The target is inorganic diphosphatase from Pentapetalae.

Target sequence: MAAIVVVFDFDRTLIDGDSDSWVVTEMGLSDLFHQLRSTLPWNSLMDRMMKELHSRGETADDIAECLKKTPVHPRIAAAIKAAHAFGCDLRILSDANQFFIEKILEHHDLMGCFSKIYTNPTFVDEEGRLRIFPYHDSTLSPHGCSLCPSNLCKACRGLVYFDCWIYCLWSPRFC

Starting nanobody, numbered sequentially rather than by an antibody scheme: QVQLVESGGGLVQPGRSLRLSCAASGYSSSYLRMAWYRQAPGKQRELVASINYEGNAEYADSVKGRFTISRDNGKNTVYLQMNSLKPEDTAVYYCNVYLSDYWGQGTQVTVSS

The predicted pose of the binder on its target:
Amino acid sequence: MAAIVVVFDFDRTLIDGDSDSWVVTEMGLSDLFHQLRSTLPWNSLMDRMMKELHSRGETADDIAECLKKTPVHPRIAAAIKAAHAFGCDLRILSDANQFFIEKILEHHDLMGCFSKIYTNPTFVDEEGRLRIFPYHDSTLSPHGCSLCPSNLCKACRGLVYFDCWIYCLWSPRFC
Amino acid sequence: QVQLVESGGGLVQPGRSLRLSCAASGYSSSYLRMAWYRQAPGKQRELVASINYEGNAEYADSVKGRFTISRDNGKNTVYLQMNSLKPEDTAVYYCNVYLSDYWGQGTQVTVSS
Repeated sequence: MAAIVVVFDFDRTLIDGDSDSWVVTEMGLSDLFHQLRSTLPWNSLMDRMMKELHSRGETADDIAECLKKTPVHPRIAAAIKAAHAFGCDLRILSDANQFFIEKILEHHDLMGCFSKIYTNPTFVDEEGRLRIFPYHDSTLSPHGCSLCPSNLCKACRGLVYFDCWIYCLWSPRFC
Repeated sequence: QVQLVESGGGLVQPGRSLRLSCAASGYSSSYLRMAWYRQAPGKQRELVASINYEGNAEYADSVKGRFTISRDNGKNTVYLQMNSLKPEDTAVYYCNVYLSDYWGQGTQVTVSS
């Protein structure tokens, strides 16, 4: 039997705010962020912010501790757990990144409620620097949608599910 | 860029043990939750176990007490120790950055007399 699939945006939907802006503000990056905001695509901008944090001696653990302070409304957390217990297939579609989403969800004991996260990948390099990569590498695997950023197409990911009824809780900033 | 490579699969008799390894190359996955999935022929891929950076593990009910997931963050490697293997454990086992599109190619485990 097909499950009900619910696709959530992360920022301003599951959390009360924007995870990227939270890190920028709380870790003292606001001036640099604003200087560079109009000159770089969003995920390149955030990767550059991770470079700056690393140059200041901040580790992935330091970034994780900052992220754990991001508020998640208790009613939202309860609704996610209830939907999961009901048997809904819960997924996240976000132009944030894997590390930020994982650290927030783990802290609030919500990670196990989801079956899939579609977002920009993150890994740590040999120097200990957190790296943020585009989900759709425009040079290797472009998604072909003209309405979305080249790194992630929310419309394509949120609209195509085989054998499922789709309920999408879309941000007004969707694609 | 990041590749996950599983190893350690094979043909074993019921009741025996196997240890699977998943090595990440390129960038480190050590700060992320890592998972083992398995897929038997004609069945959907299912979560077997996952482990976060701190070593906290979660298991499917079907493998609790028999399988142990562990990680060596220094080697950027995740392990699945599979004890008391049953024919029902026969599947291709996949390493995955939990809930992401990043998968290994899989290693076959066959449990039969």

Every structure and binding outcome here comes from computation, not from experiment.

## Step 1: Asp101

What happens when the binder's aspartate 101, in the CDR3 loop, changes to methionine?

Prediction: The variant is expected to be a much weaker binder, so the starting design remains the incumbent, the best so far. Asp101 forms a salt bridge with the target's Lys116 and a hydrogen bond with its Tyr135. With methionine, the model cannot place the nanobody reliably, suggesting that a long, greasy side chain suits this polar spot poorly.

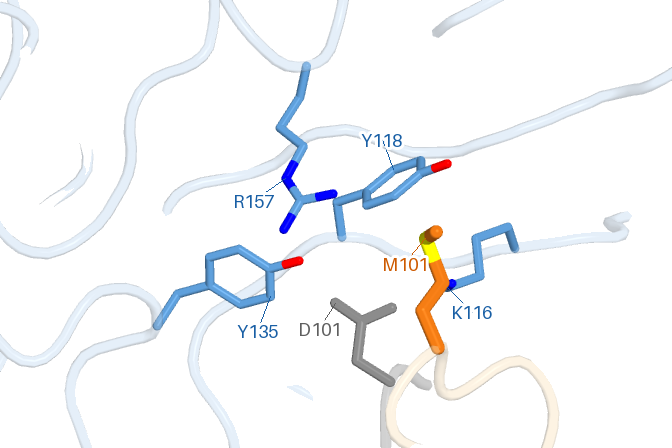
Aspartate 101 to methionine, overlaid on the earlier pose, with the old side chain gray, the new one orange, and target residues Lys116, Tyr118, Tyr135 and Arg157 blue. Throughout, dashed lines are the polar contacts of just the one model drawn; the text counts only contacts that most of the models share.

## Step 2: Ser28

How does changing serine 28 to asparagine, in the binder's CDR1, affect binding?

Prediction: The modelled interaction gets far weaker. Ser28 rests against the target's Val124, and their backbones share a hydrogen bond. Asparagine could in principle keep that bond, yet no dependable complex emerges. Its amide may fit badly beside the nonpolar valine, though the contacts do not settle the cause.

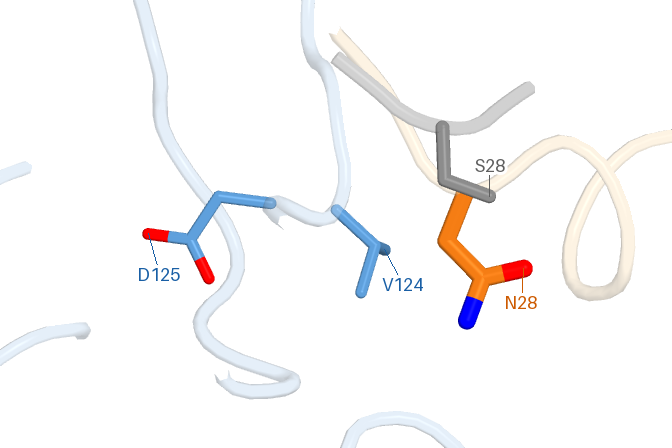
Serine 28 to asparagine, beside target residues Val124 and Asp125.

## Step 3: Ser29 and Tyr53

What comes of pairing serine 29 to threonine in CDR1 with tyrosine 53 to asparagine in CDR2?

Prediction: This design is predicted to bind better, and it becomes the incumbent. Ser29 only grazes the target's Phe123, whereas threonine, with its extra methyl group, settles against it. Tyr53 brushes the target's Asp61 and Lys103, while Asn53 makes a hydrogen bond to Lys103. These gains appear to outweigh a lost contact between binder Leu32 and target Gln98, but neither edit can be credited alone.

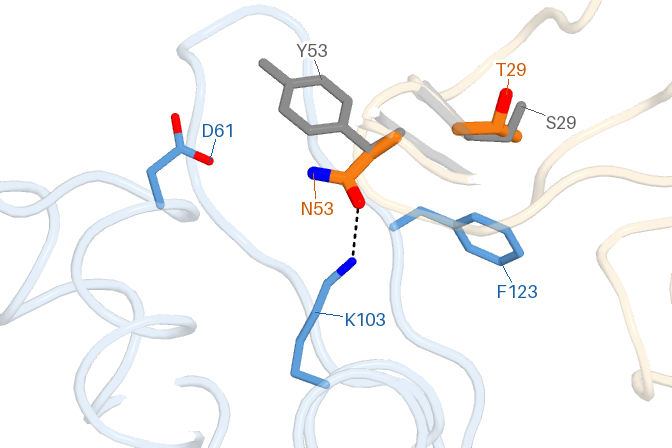
Tyrosine 53 to asparagine and serine 29 to threonine, with target residues Asp61, Lys103 and Phe123.

## Step 4: Ser100 and Asp101

What if CDR3 takes both serine 100 to aspartate and aspartate 101 to glycine?

Prediction: The pair is predicted to be strongly deleterious. Ser100 has only glancing contact with the target's Gln98, Lys116 and Ile117, while Asp101 bonds to Lys116 and Tyr135. Moving the acid back one position leaves no convincing binding arrangement. Glycine removes a polar side chain and may also loosen the loop.

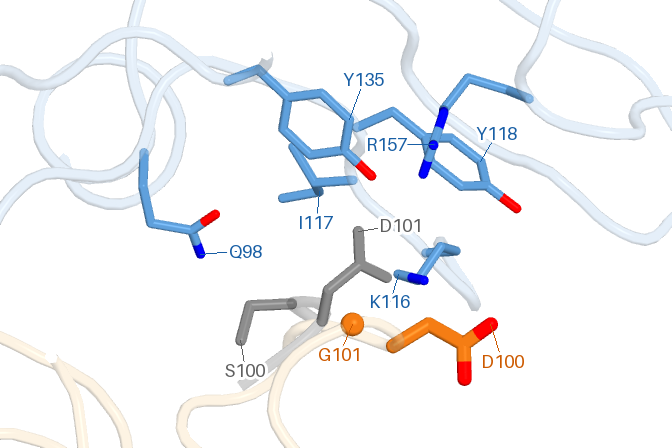
Serine 100 to aspartate and aspartate 101 to glycine, overlaid on the earlier pose near target residues Gln98, Lys116, Ile117 and Tyr135.

## Step 5: Asn53 and Asp101

How does the binder fare with asparagine 53 to proline and aspartate 101 to glutamate?

Prediction: By the model, it is far less likely to bind, and its position on the target becomes uncertain. Proline lacks the amide that can bond to the target's Lys103, and it constrains the CDR2 backbone. Glutamate keeps the charge but may reach too far for the target's Lys116 and Tyr135. Either edit could be responsible.

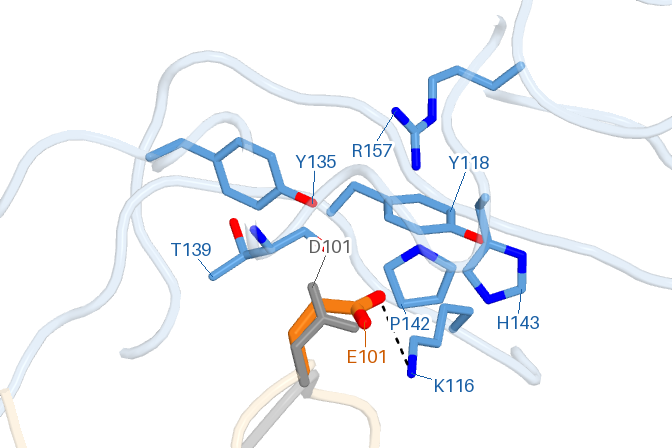
Aspartate 101 to glutamate, with target residues including Lys116, Tyr118, Tyr135 and Arg157.

## Step 6: Ser28 and Val97

What is the effect of serine 28 to aspartate together with valine 97 to isoleucine, in CDR3?

Prediction: The nanobody is predicted to bind much worse. Aspartate brings a charge to where Ser28 meets the target's nonpolar Val124, and isoleucine enlarges a residue that only skims its Phe123. No trustworthy complex is available to inspect, but the similar result with asparagine makes position 28 a plausible suspect.

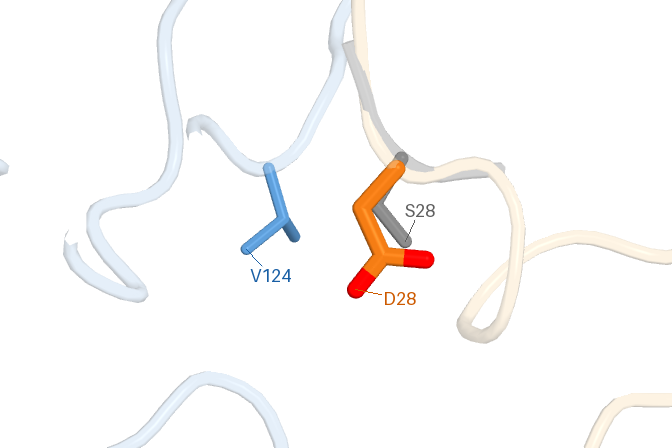
Serine 28 to aspartate, next to the target's Val124.

## Step 7: Asn53 and Tyr102

Where do asparagine 53 to leucine and, in CDR3, tyrosine 102 to phenylalanine take the design?

Prediction: The result is expected to be a weaker binder, and the incumbent stays. Leu53 gives up the hydrogen bond to the target's Lys103, keeping just a light touch there and at Asp61. Phe102 lies against the target's Pro121 and Phe123 as tyrosine does. The missing bond is the likelier explanation, although the edits are not tested separately.

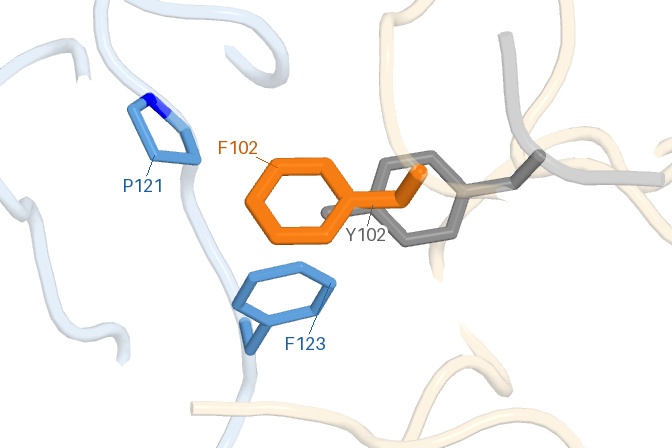
Tyrosine 102 to phenylalanine, with target residues Pro121 and Phe123.

## Step 8: Leu32

What does leucine 32 to glycine do in CDR1?

Prediction: This edit is predicted to be highly deleterious. Leu32 nestles against two target rings, Phe99 and Phe123, and with glycine the model finds no reliable way to dock the binder. Removing the side chain probably leaves a gap in this hydrophobic patch and makes the loop floppier.

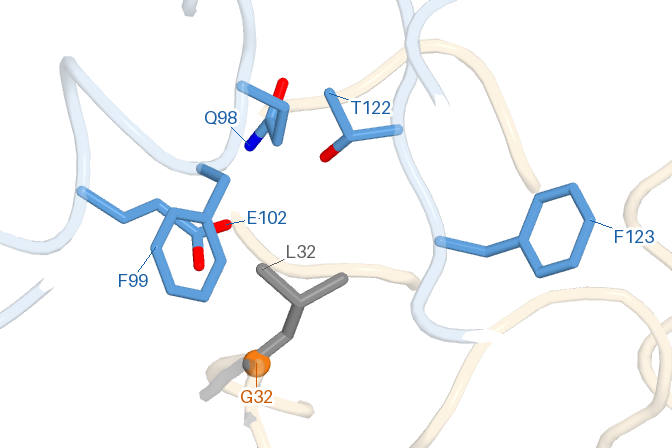
Leucine 32 to glycine, among target residues Gln98, Phe99, Glu102, Thr122 and Phe123.

## Step 9: Leu32 and Tyr102

How about leucine 32 to tyrosine, combined with tyrosine 102 to histidine?

Prediction: Binding becomes much less likely, by the model. In the incumbent, both residues touch the target's Phe123, with Leu32 also reaching Phe99 and Tyr102 reaching Pro121. The variant has no well-defined placement. Tyrosine may be too bulky at 32, or histidine too polar at 102.

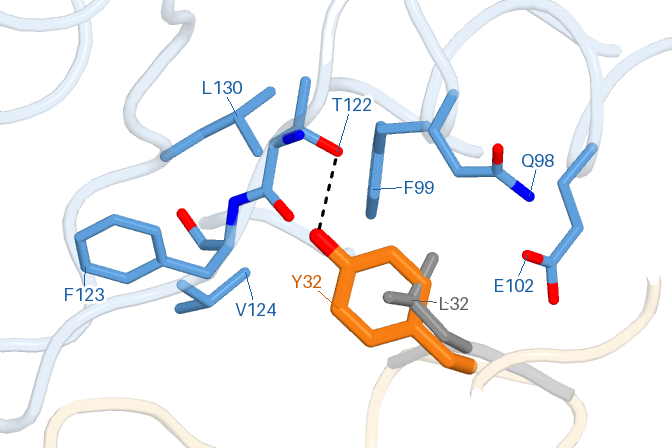
Leucine 32 to tyrosine, with target residues including Gln98, Phe99, Glu102 and Phe123.

## Step 10: Ser28 and Tyr102

What follows from serine 28 to phenylalanine plus tyrosine 102 to leucine?

Prediction: The modelled interaction gets stronger, and both edits join the incumbent. Phe28 keeps the backbone hydrogen bond and contact with the target's Val124, then extends across Asp125 and Glu126. Even acidic residues offer carbon surface for a ring to lie on. Leu102 holds on to the target's Phe123 but lets go of Pro121. The wider footprint at 28 may explain the gain, though this step cannot separate the two edits.

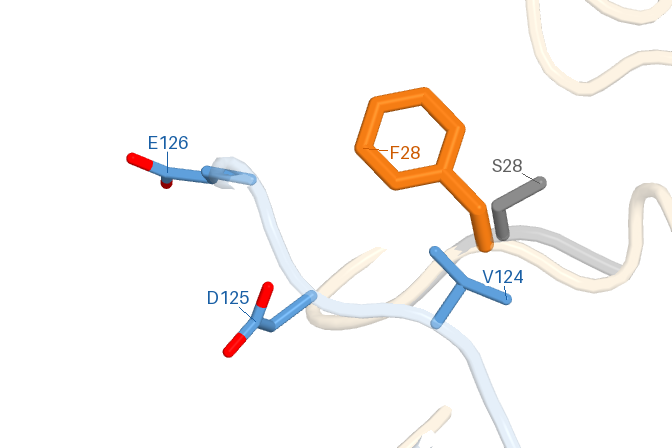
Serine 28 to phenylalanine, alongside target residues Val124, Asp125 and Glu126.

## Step 11: Leu32 and Leu99

How does the binder respond to leucine 32 to tyrosine with leucine 99 to glutamine, in CDR3?

Prediction: It is predicted to bind far worse. Leu99 sits among the target's Met111, Phe114, Ser115, Lys116 and Ile117, pairing its backbone with that of Ile117. A polar amide probably suits this largely hydrophobic site poorly. However, Tyr32 also appears in step 9 and could account for the lack of a credible complex.

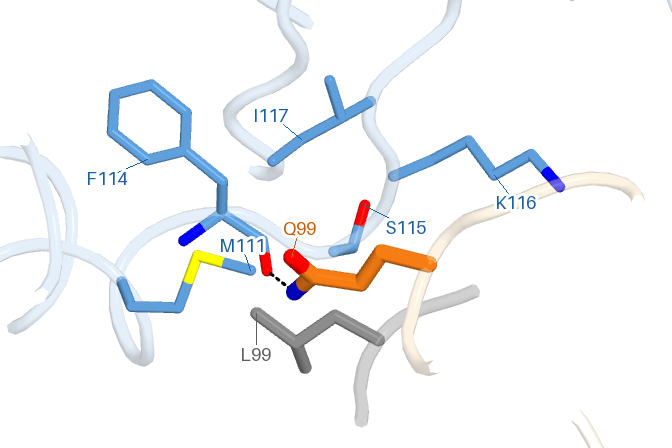
Leucine 99 to glutamine, with target residues Met111, Phe114, Ser115, Lys116 and Ile117.

## Step 12: Thr29 and Tyr31

What happens with two CDR1 edits, threonine 29 to glycine and tyrosine 31 to phenylalanine?

Prediction: A much weaker binder is expected. Gly29 loses threonine's hold on the target's Phe123. Phe31 retains tyrosine's contacts with the target's Ala60, Phe99, Val124 and Lys103, and adds Asp61.

The effects spread along the loop. Binder Tyr27 parts from target Phe133, binder Phe28 no longer rests on target Val124, and binder Leu32 trades the target's Phe123 for Gln98 and Glu102. This suggests that CDR1 shifts, perhaps because glycine frees its backbone.

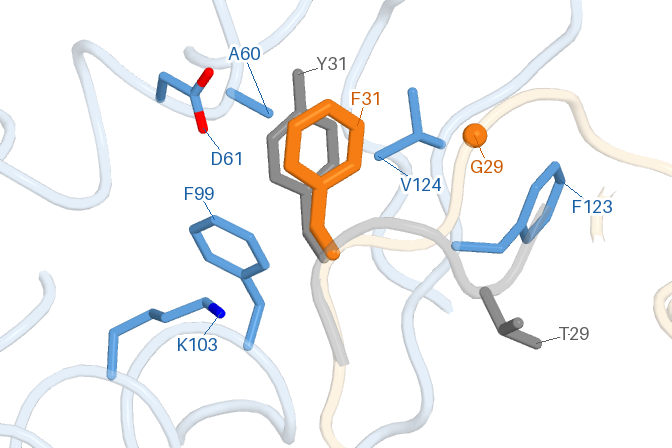
Tyrosine 31 to phenylalanine and threonine 29 to glycine, with target residues Ala60, Asp61, Phe99, Lys103, Phe123 and Val124.

## Step 13: Tyr31

What does tyrosine 31 to glutamine do on its own?

Prediction: The edit is predicted to be beneficial and is carried into the incumbent. Like tyrosine, Gln31 lies against the target's Ala60, Phe99 and Val124, and its backbone hydrogen-bonds to Lys103. The partners are unchanged, so they do not explain the gain. A slimmer, flexible side chain may simply fit more comfortably.

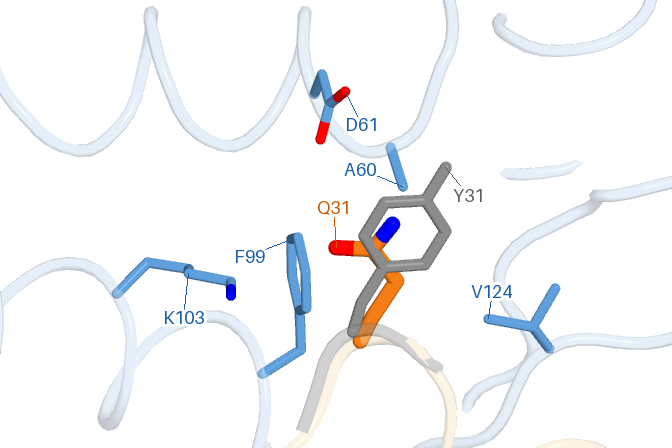
Tyrosine 31 to glutamine, with target residues Ala60, Asp61, Phe99, Lys103 and Val124.

## Step 14: Tyr98

How does tyrosine 98 to asparagine play out in the binder's CDR3?

Prediction: The modelled interaction weakens sharply. Tyr98 uses its backbone to hydrogen-bond with the target's Gln98 and leans on Met111. With asparagine, the binder has no clear seat on the target. Methionine associates well with aromatic rings, and a short amide probably cannot replace that surface.

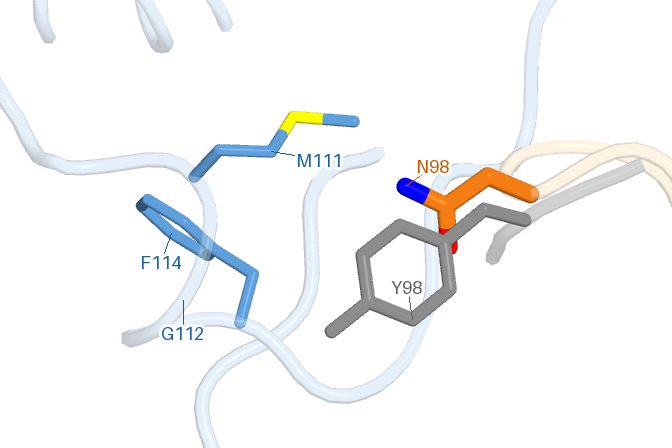
Tyrosine 98 to asparagine, overlaid on the earlier pose beside target residues Met111, Gly112 and Phe114.

## Step 15: Asp101

What is the effect of changing aspartate 101 to asparagine?

Prediction: The edit is predicted to be about neutral, and the incumbent keeps aspartate. By now, Asp101 forms salt bridges with the target's Lys116 and Arg157, and both touches and hydrogen-bonds to Tyr135. Asn101 merely brushes Lys116 and Tyr135, so the contacts alone would suggest a loss. Set beside methionine, glycine and glutamate, this result hints that size and polarity matter more here than charge.

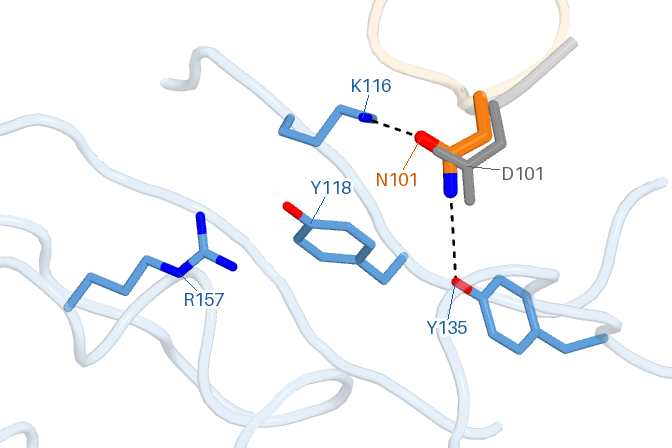
Aspartate 101 to asparagine, with target residues Lys116, Tyr118, Tyr135 and Arg157.

## Step 16: Asn52 and Leu99

What if asparagine 52 to aspartate, in CDR2, accompanies leucine 99 to tyrosine?

Prediction: The model makes this variant far less likely to bind. Asn52 hydrogen-bonds to the target's Glu106, so aspartate would put two negative charges together. Tyrosine may crowd the site that Leu99 fills between the target's Met111 and Ile117. With two edits and no dependable structure, both explanations remain open.

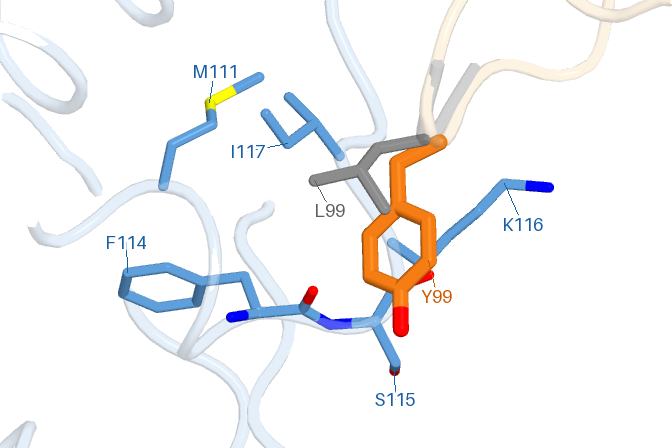
Leucine 99 to tyrosine, overlaid on the earlier pose with target residues Met111, Phe114, Ser115, Lys116 and Ile117.

## Step 17: Phe28 and Leu99

How do phenylalanine 28 to tryptophan and leucine 99 to tyrosine work together?

Prediction: Together they are predicted to be severely deleterious, and the bound arrangement is unresolved. Tryptophan might not lie along the target's Val124, Asp125 and Glu126 as Phe28 does. Tyr99, shared with step 16, again may be too large for the site beside the target's Ile117, but it is never tested alone.

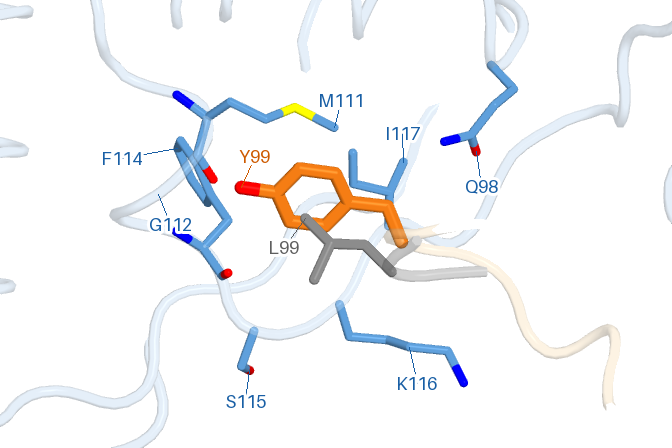
Leucine 99 to tyrosine, overlaid on the earlier pose among target residues including Gln98, Met111, Phe114 and Ile117.

## Step 18: Phe28

What happens on changing phenylalanine 28 to threonine?

Prediction: The variant is predicted to bind worse, so Phe28 stays. Thr28 preserves the backbone bond and contact with the target's Val124 but no longer covers Asp125 or Glu126. A new hydrogen bond between binder Gln31 and target Asp61 apparently does not compensate. This single edit supports the idea that the ring's reach is useful.

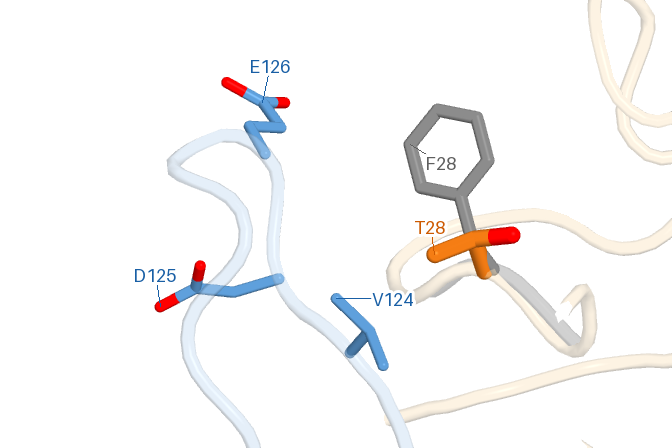
Phenylalanine 28 to threonine, with target residues Val124, Asp125 and Glu126.

## What this target wants from a binder

The best design overall is the incumbent from step 13, which is predicted to bind far better than the starting nanobody. It carries serine 28 to phenylalanine, serine 29 to threonine, tyrosine 31 to glutamine, tyrosine 53 to asparagine and tyrosine 102 to leucine.

Final sequence: QVQLVESGGGLVQPGRSLRLSCAASGYFTSQLRMAWYRQAPGKQRELVASINNEGNAEYADSVKGRFTISRDNGKNTVYLQMNSLKPEDTAVYYCNVYLSDLWGQGTQVTVSS

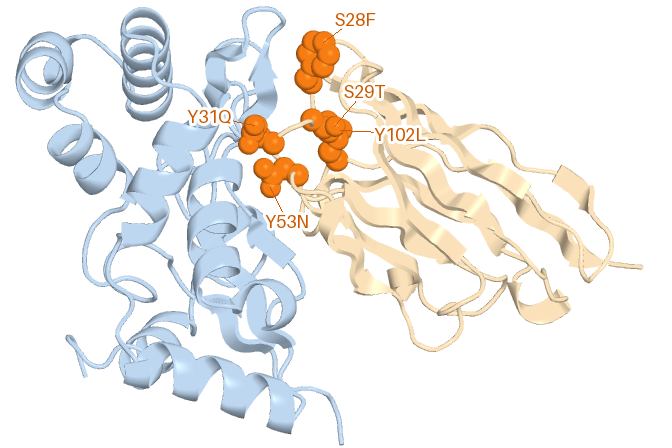
The whole final complex, with the target pale blue, the binder pale orange and the side chains that differ from the start as orange spheres.

The predictions favor a binder that surrounds the target's Phe123 with nonpolar surface, supplied here by framework Val2 and by Tyr27, Thr29, Leu32 and Leu102. Next to that cluster, binder Phe28 pairs its backbone with the target strand at Val124 and covers the following two residues. At binder position 31, glutamine is preferred to tyrosine.

A second hydrophobic anchor lies around the target's Met111 and Ile117, where the model favors the binder's aromatic Tyr98 and medium-sized, aliphatic Leu99. Polar contacts complete the interface. Binder Arg33 and Asn52 meet target Glu106, and binder Asn53 bonds to target Lys103. Position 101 suits a short polar residue, either aspartate or asparagine, near target Lys116 and Tyr135.

Judging by single edits, the predictions disfavor asparagine or threonine at binder position 28, glycine at 32, asparagine at 98 and methionine at 101. Paired edits argue, less firmly, against glycine at 29 or 101, an acid at 28 or 52, tyrosine at 32, giving up the hydrogen bond at 53, and a polar or bulkier replacement for Leu99.